Client: This site mixes exposed aromatic and aliphatic side chains with acidic ones, so a binder has to cover oily surface without stranding charges. The target is a colicin immunity protein from Clostridium.

Target: MNNKLSREELIDLVNIIMNSGVDSKTGKEYTDSEVIRMVQIFESNITSPDGSDLIFYPDLCGLKIDASAEEIVDAGLNYKAGENN

Starting minibinder: SSSAREFLIETLRSVDKLSDEERKKLAEQLYKIIEKYGDKFSPSIQRRIFQIIVALAPEDLLIEIKKAAEKDGVENERYLRNGFIAMRAIKKNQ

In silico complex, binder last:
Amino acid sequence: MNNKLSREELIDLVNIIMNSGVDSKTGKEYTDSEVIRMVQIFESNITSPDGSDLIFYPDLCGLKIDASAEEIVDAGLNYKAGENN
Amino acid sequence: SSSAREFLIETLRSVDKLSDEERKKLAEQLYKIIEKYGDKFSPSIQRRIFQIIVALAPEDLLIEIKKAAEKDGVENERYLRNGFIAMRAIKKNQ
């Protein structure tokens, strides 16, 4: 398996991305380039072909529009090829 | 079936087909909806609306919307930033 981050680390990453690059736990603000890299890291750690759409357009991916970071990460990690048929 | 959600999804998918004038009109309408009803929307819906505004609006309108968001408060600034981040994430994958 090619997952480089734990589930918990991915959830933290998604929360930062959803909060416009602000880590609510520390107050740290990330630059735009850093947040773009976080999105790329998320995409490289999940198997879902939806990629960052899980974060920005979850309702196009079968989630609720208000999906939590946990739901987003779990959808990304638990993708099963062929179930779309 | 939320008709607002379906409208936002269709707008996002069709943005490349719209003329500059159509894009400007829709982006202005969406920001007016935020100004009038924004506190009635969940954070997820507000993020989606700003994502669509950023995808639709020509650059000169985005400058005006940025100024309006700065006046309207930090929440609108952060939602607008989320829209720019979403747009830049798509472009970086090219």
């Amino acid at each position: 398996m090619n997952n480089k981050l734990s589930r918990e680390e991915l959830i933290d990453l998604v929360n930062i991305i959803m909060n416009s690059g602000v880590d609510s736990k520390t107050g740290k603000e990330y630059t735009d380039s850093e947040v773009i890299r976080m999105v790329q890291i998320f995409e490289s750690n999940i198997t879902s072909p939806d990629g960052s759409d899980l974060i920005f357009y979850p309702d196009l991916c079968g989630l609720k529009i208000d999906a939590s970071a946990e739901e987003i990460v779990d959808a990304g990690l638990n993708y099963k090829a062929g179930e779309n048929n | 079936s939320s008709s607002a959600r379906e409208f936002l999804i269709e707008t996002l998918r069709s943005v490349d087909k719209l003329s500059d004038e159509e894009r400007k009109k829709l982006a202005e309408q969406l920001y007016k909806i935020i100004e009038k009803y924004g506190d009635k929307f969940s954070p997820s819906i507000q993020r989606r609306i700003f994502q669509i505004i950023v995808a639709l609006a020509p650059e000169d309108l985005l400058i005006e919307i940025k100024k309006a968001a700065e006046k309207d408060g930090v929440e609108n600034e952060r939602y607008l930033r989320n829209g720019f981040i979403a747009m830049r994430a798509i472009k970086k994958n090219q």

Consultant: All structures and binding changes here are computed, with no measurement to confirm them. The binder's helices 3 and 5 form the starting interface. Each mutant of the binder is compared with the reference, the best design so far.

Client: Would R48M+R78V+N82V hurt binding?

Consultant: Yes, it's predicted to hurt. In the reference, R48 pairs with target D59 and lies against Y57 and I65, R78's backbone hydrogen-bonds to target S20, and N82 makes only glancing contact. The mutant has no reliable pose. Losing the salt bridge may matter, but the substitutions aren't separable.

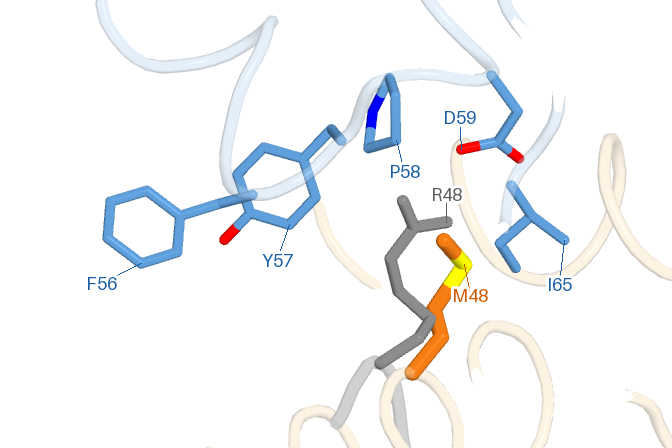
R48M overlaid on the earlier pose near target Y57, D59 and I65, with the old side chain gray, the new orange and target residues blue. The close-ups each come from a single predicted structure, whose polar contacts are dashed; the text goes by what most predictions agree on, which may be fewer bonds.

Client: Does binding get worse or better with L12M+R81V+N93L?

Consultant: Worse, most likely, and its placement is uncertain. L12 has no steady contact, but R81 bonds to the target's S20 and Y30 backbone and pairs with D32, while N93 hydrogen-bonds to target E43. Valine and leucine side chains can't supply those polar interactions.

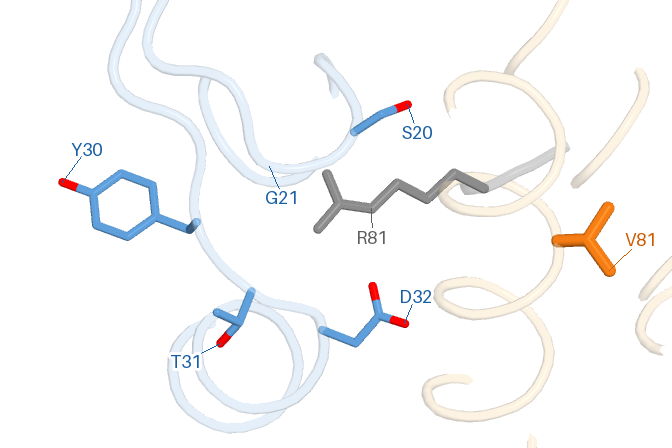
R81V beside target S20, Y30 and D32.

Client: How does I45T+R47M+R78I affect the bound state?

Consultant: It is predicted to be destabilised, with no dependable pose. I45 and R47 only graze target I65 and M18, and R78 bonds through its backbone, which isoleucine retains. The contacts offer no clear explanation.

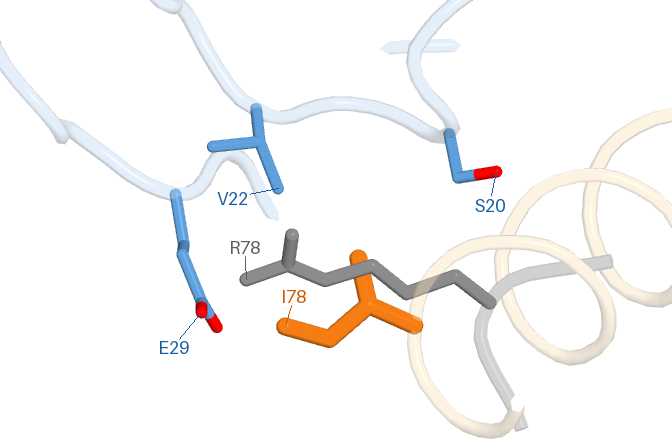
R78I overlaid on the earlier pose near target S20, V22 and E29.

Client: Does L12Y+R47F+R48E gain or lose affinity?

Consultant: It loses predicted affinity and has no settled pose. L12 and R47 contribute little contact, whereas R48E would put a negative charge by target D59, plausibly turning attraction into repulsion.

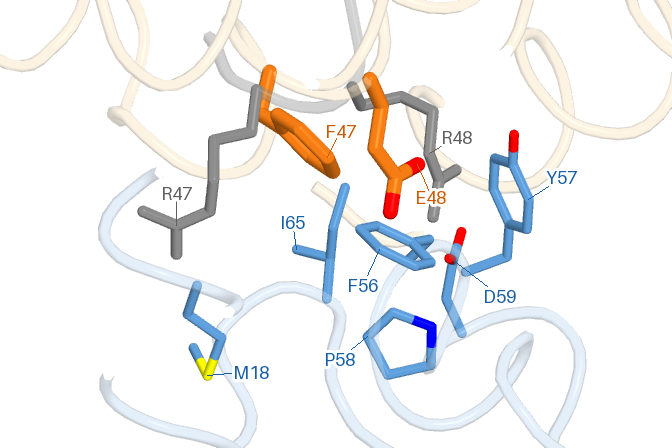
R48E and R47F overlaid on the earlier pose near target M18, Y57 and D59.

Client: What's the likely effect of A55M?

Consultant: Likely a large gain in binding. Alanine had no steady contact, but the longer, flexible methionine reaches target Y57. Helix 1 also engages: R5 pairs with target D53, and L8 rests against Y57 and L60. Covering the tyrosine may help seat that helix. This becomes the reference.

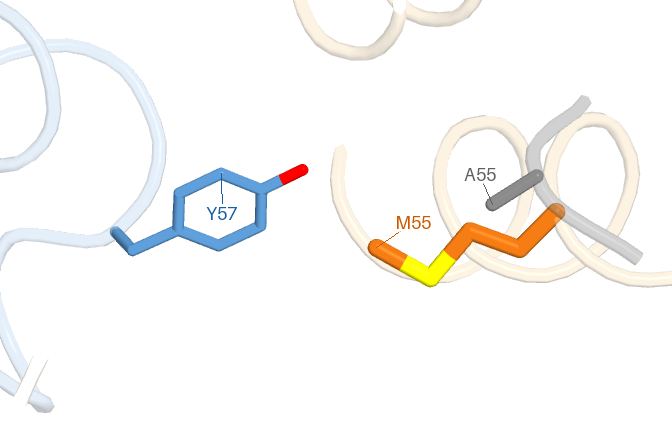
A55M beside target Y57.

Client: Would R5A hurt binding?

Consultant: Yes, it's predicted to hurt badly. The salt bridge to target D53 disappears, and the binder's L8 and M55 both leave Y57. That suggests the charge pair holds the neighbouring nonpolar contacts in place.

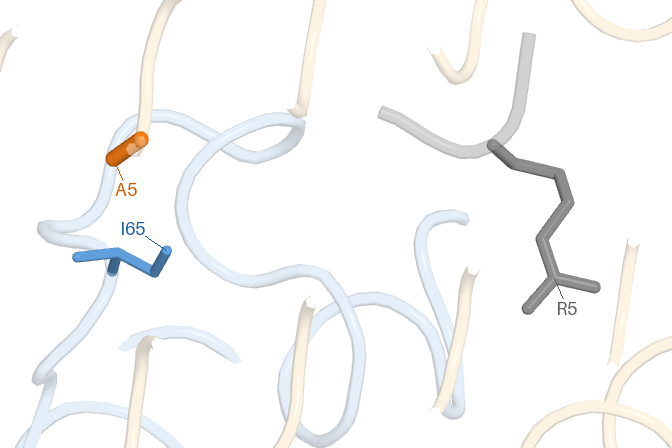
R5A with target I65, the old binder overlaid on the new pose.

Client: Is binding worse or better with S44V+I90Y+K92N?

Consultant: Much worse, most likely. V44 still touches target I65 and D66 but lacks serine's hydrogen bond to the I65 backbone. Y90 keeps isoleucine's contact with target Y57, while N92 gives up lysine's with Q40. Helix 1 also loses its D53 salt bridge and some packing on L60. No single substitution can be blamed.

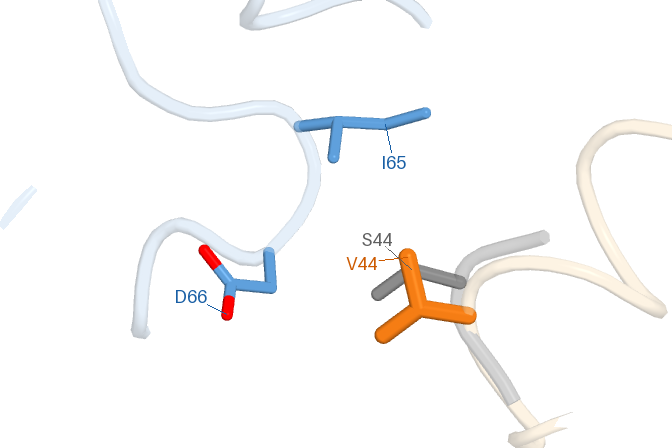
S44V beside target I65 and D66.

Client: What does R81Y+K92I+N93E do to the bound state?

Consultant: It is strongly destabilised in the prediction, leaving no credible pose. Tyrosine can't reproduce R81's charge pairing with target D32, K92's contact with Q40 is at risk, and E93 would face the like-charged target E43. Any of these could contribute.

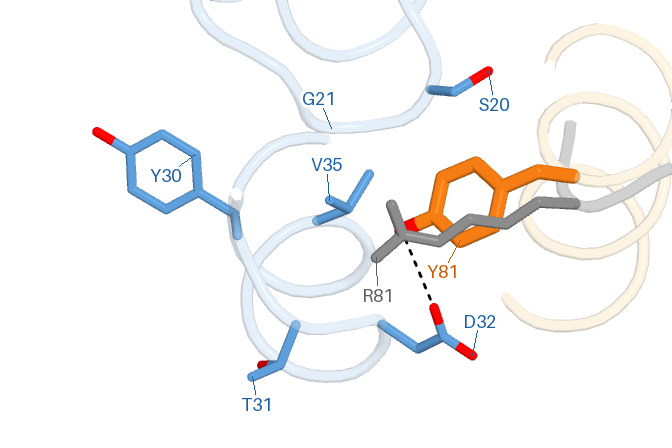
R81Y near target S20, Y30, T31 and D32.

Client: Does L8E+R47Y+K92L gain or lose affinity?

Consultant: It is expected to lose a great deal, and no clear pose emerges. R47 is marginal and K92 touches target Q40, but my suspect is L8E, which puts a carboxylate where leucine covered target Y57 and L60.

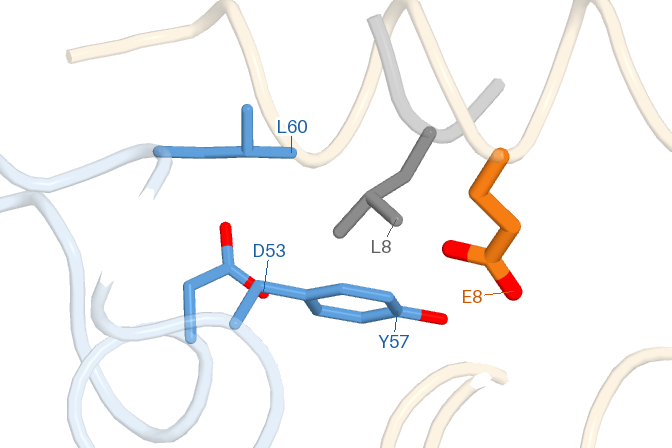
L8E near target D53, Y57 and L60.

Client: What's the likely effect of N82F?

Consultant: Likely a large loss in binding. Asparagine only brushes target I17, M18, S20 and F56, and with phenylalanine the pose becomes uncertain. The ring may not fit in this reference, though the contacts don't establish that.

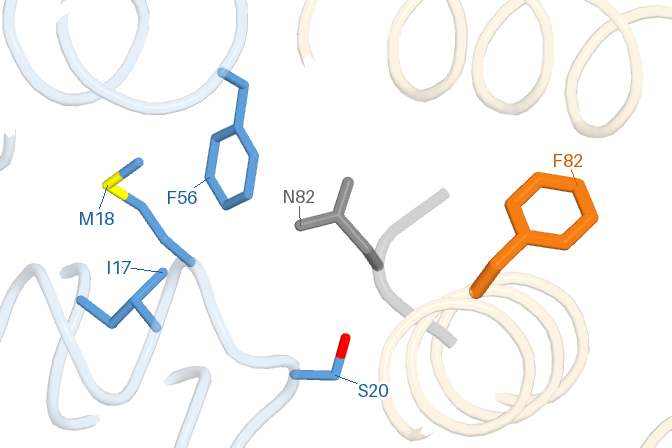
N82F overlaid on the earlier pose near target I17, M18, S20 and F56.

Client: Would P43D hurt binding?

Consultant: Yes, it's predicted to hurt greatly. Neither residue steadily touches the target, so contacts don't explain it. Proline might shape the start of helix 3, or the added charge might disfavour this acidic surface.

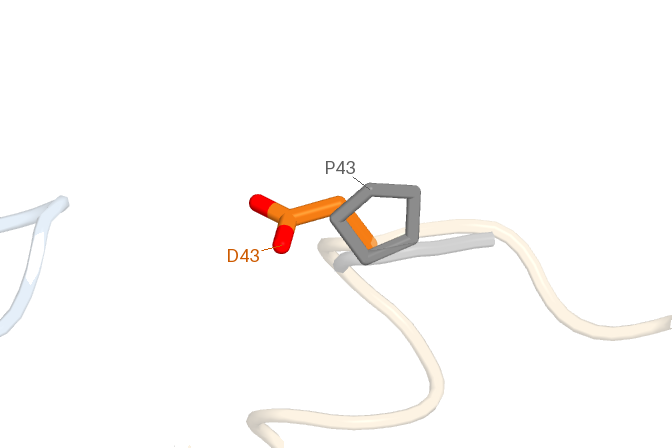
P43D, with no target residue close enough to draw.

Client: Is binding worse or better with A4S+A89V+K91L?

Consultant: Better, most likely. S4 keeps alanine's contact with target L60 and adds hydrogen bonds to D50 and D53. Position 89 shifts from target F56 to V39, a good nonpolar match for valine, and the binder's N82 now meets F56. Position 91 has no steady contact either way. The credit can't be divided, and all three carry forward.

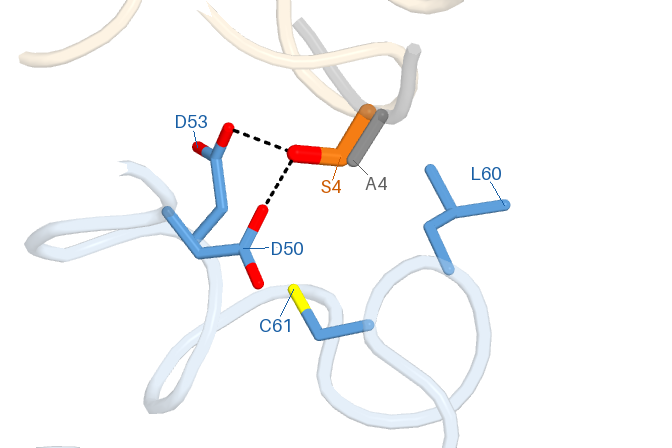
A4S near target D50, D53 and L60.

Client: How does F7K+S44G+N82F affect the bound state?

Consultant: It is predicted to be stabilised. K7 gives up phenylalanine's contact with target L60. G44 trades serine's bond to target I65 for a backbone bond to D66, which binder S42 also engages. F82 covers target M18 as well as F56. Meanwhile, binder S4 switches its hydrogen bonding to the L60 backbone, I85 reaches S20, and M55 leaves Y57.

N82F fared badly alone in an earlier reference, so its effect appears to depend on the surrounding sequence. This mutant becomes the reference.

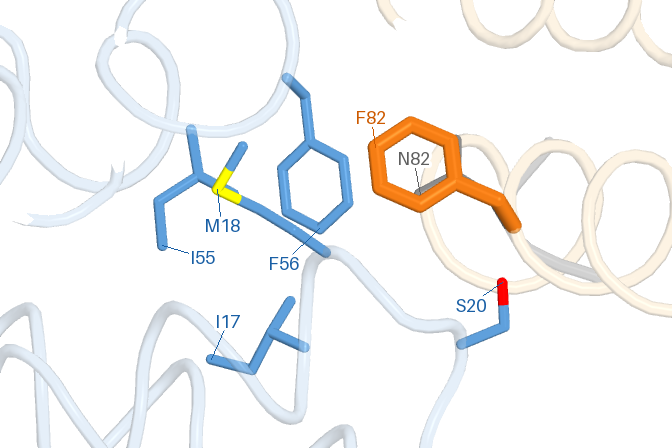
N82F near target M18, S20 and F56.

Client: Does L8F+R48H+V89A gain or lose affinity?

Consultant: It loses predicted affinity. F8 drops leucine's contacts with target Y57 and L60. H48 still touches target I65 but forms no salt bridge with D59, and A89 keeps F56 but no longer reaches V39. Binder N93 regains its bond to E43, apparently too little to compensate.

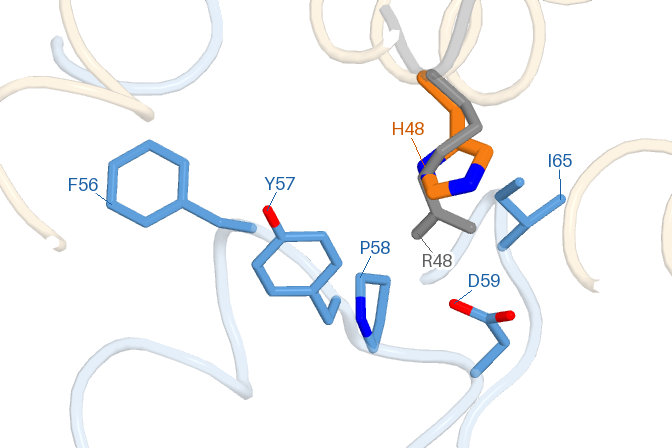
R48H near target Y57, D59 and I65.

Client: What's the likely effect of S42T+R78F+V89Q?

Consultant: Likely a large loss in binding, with no trustworthy pose. In the reference, S42 bonds to target D66, R78 touches S20 and V22, and V89 sits on V39 and F56. Glutamine's polar amide may suit that oily patch poorly, though the other substitutions could matter too.

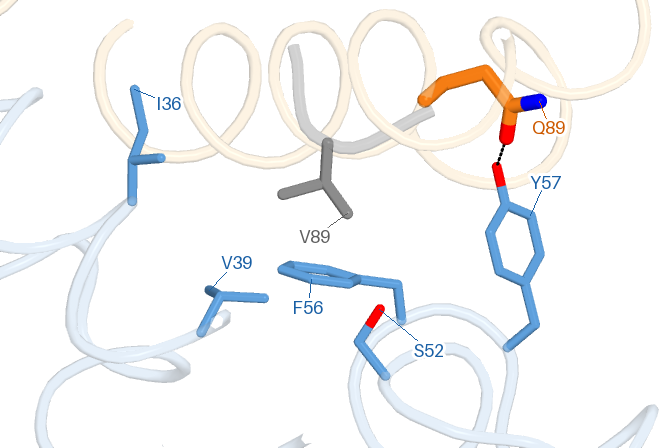
V89Q near target I36, V39 and F56.

Client: Would S4A+Y79F+V89K hurt binding?

Consultant: Yes, it's predicted to hurt severely. A4 touches target D53 and L60 but loses the hydrogen bond to L60's backbone, and position 79 still only grazes S20. K89 keeps target V39 and pairs with E43, yet leaves F56, while binder I85 and K92 come off S20 and I36. A new salt bridge doesn't guarantee a better interface.

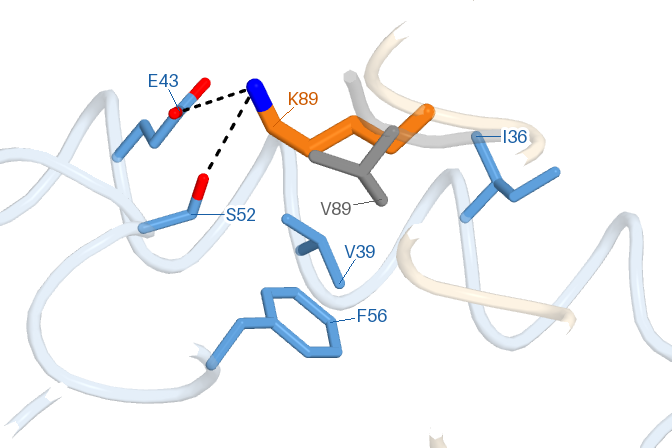
V89K near target V39, E43 and F56.

Client: Which design comes out best overall?

Consultant: The one carrying A4S+F7K+S44G+A55M+N82F+A89V+K91L, predicted to bind far better than the start.

Final sequence: SSSSREKLIETLRSVDKLSDEERKKLAEQLYKIIEKYGDKFSPGIQRRIFQIIVMLAPEDLLIEIKKAAEKDGVENERYLRFGFIAMRVILKNQ

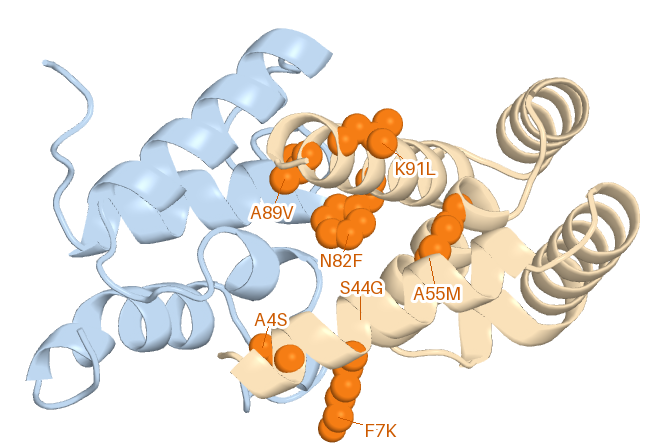
The final complex, with the target pale blue, the binder pale orange and side chains that differ from the start as orange spheres.

Client: So what does this target want from a binder?

Consultant: The predictions favor nonpolar cover bordered by positive charge. Binder L8 and I90 cover target Y57, while F82, I85, A86 and V89 gather around F56, though F82 is favored only in context. M55 brings a large predicted gain despite later losing its contact.

Arginines at binder positions 5, 48, 81 and 88 meet target D53, D59 and D32. R5 has the most direct support, and R88 is untested. Small residues at 4, 42 and 44 supply hydrogen bonds at the edges.

The predictions disfavor replacing R5, R48, R78, R81 or P43, putting charge or an aromatic ring at 8, and putting long polar side chains at 89. Most of those lessons come from combined substitutions, so each is tentative.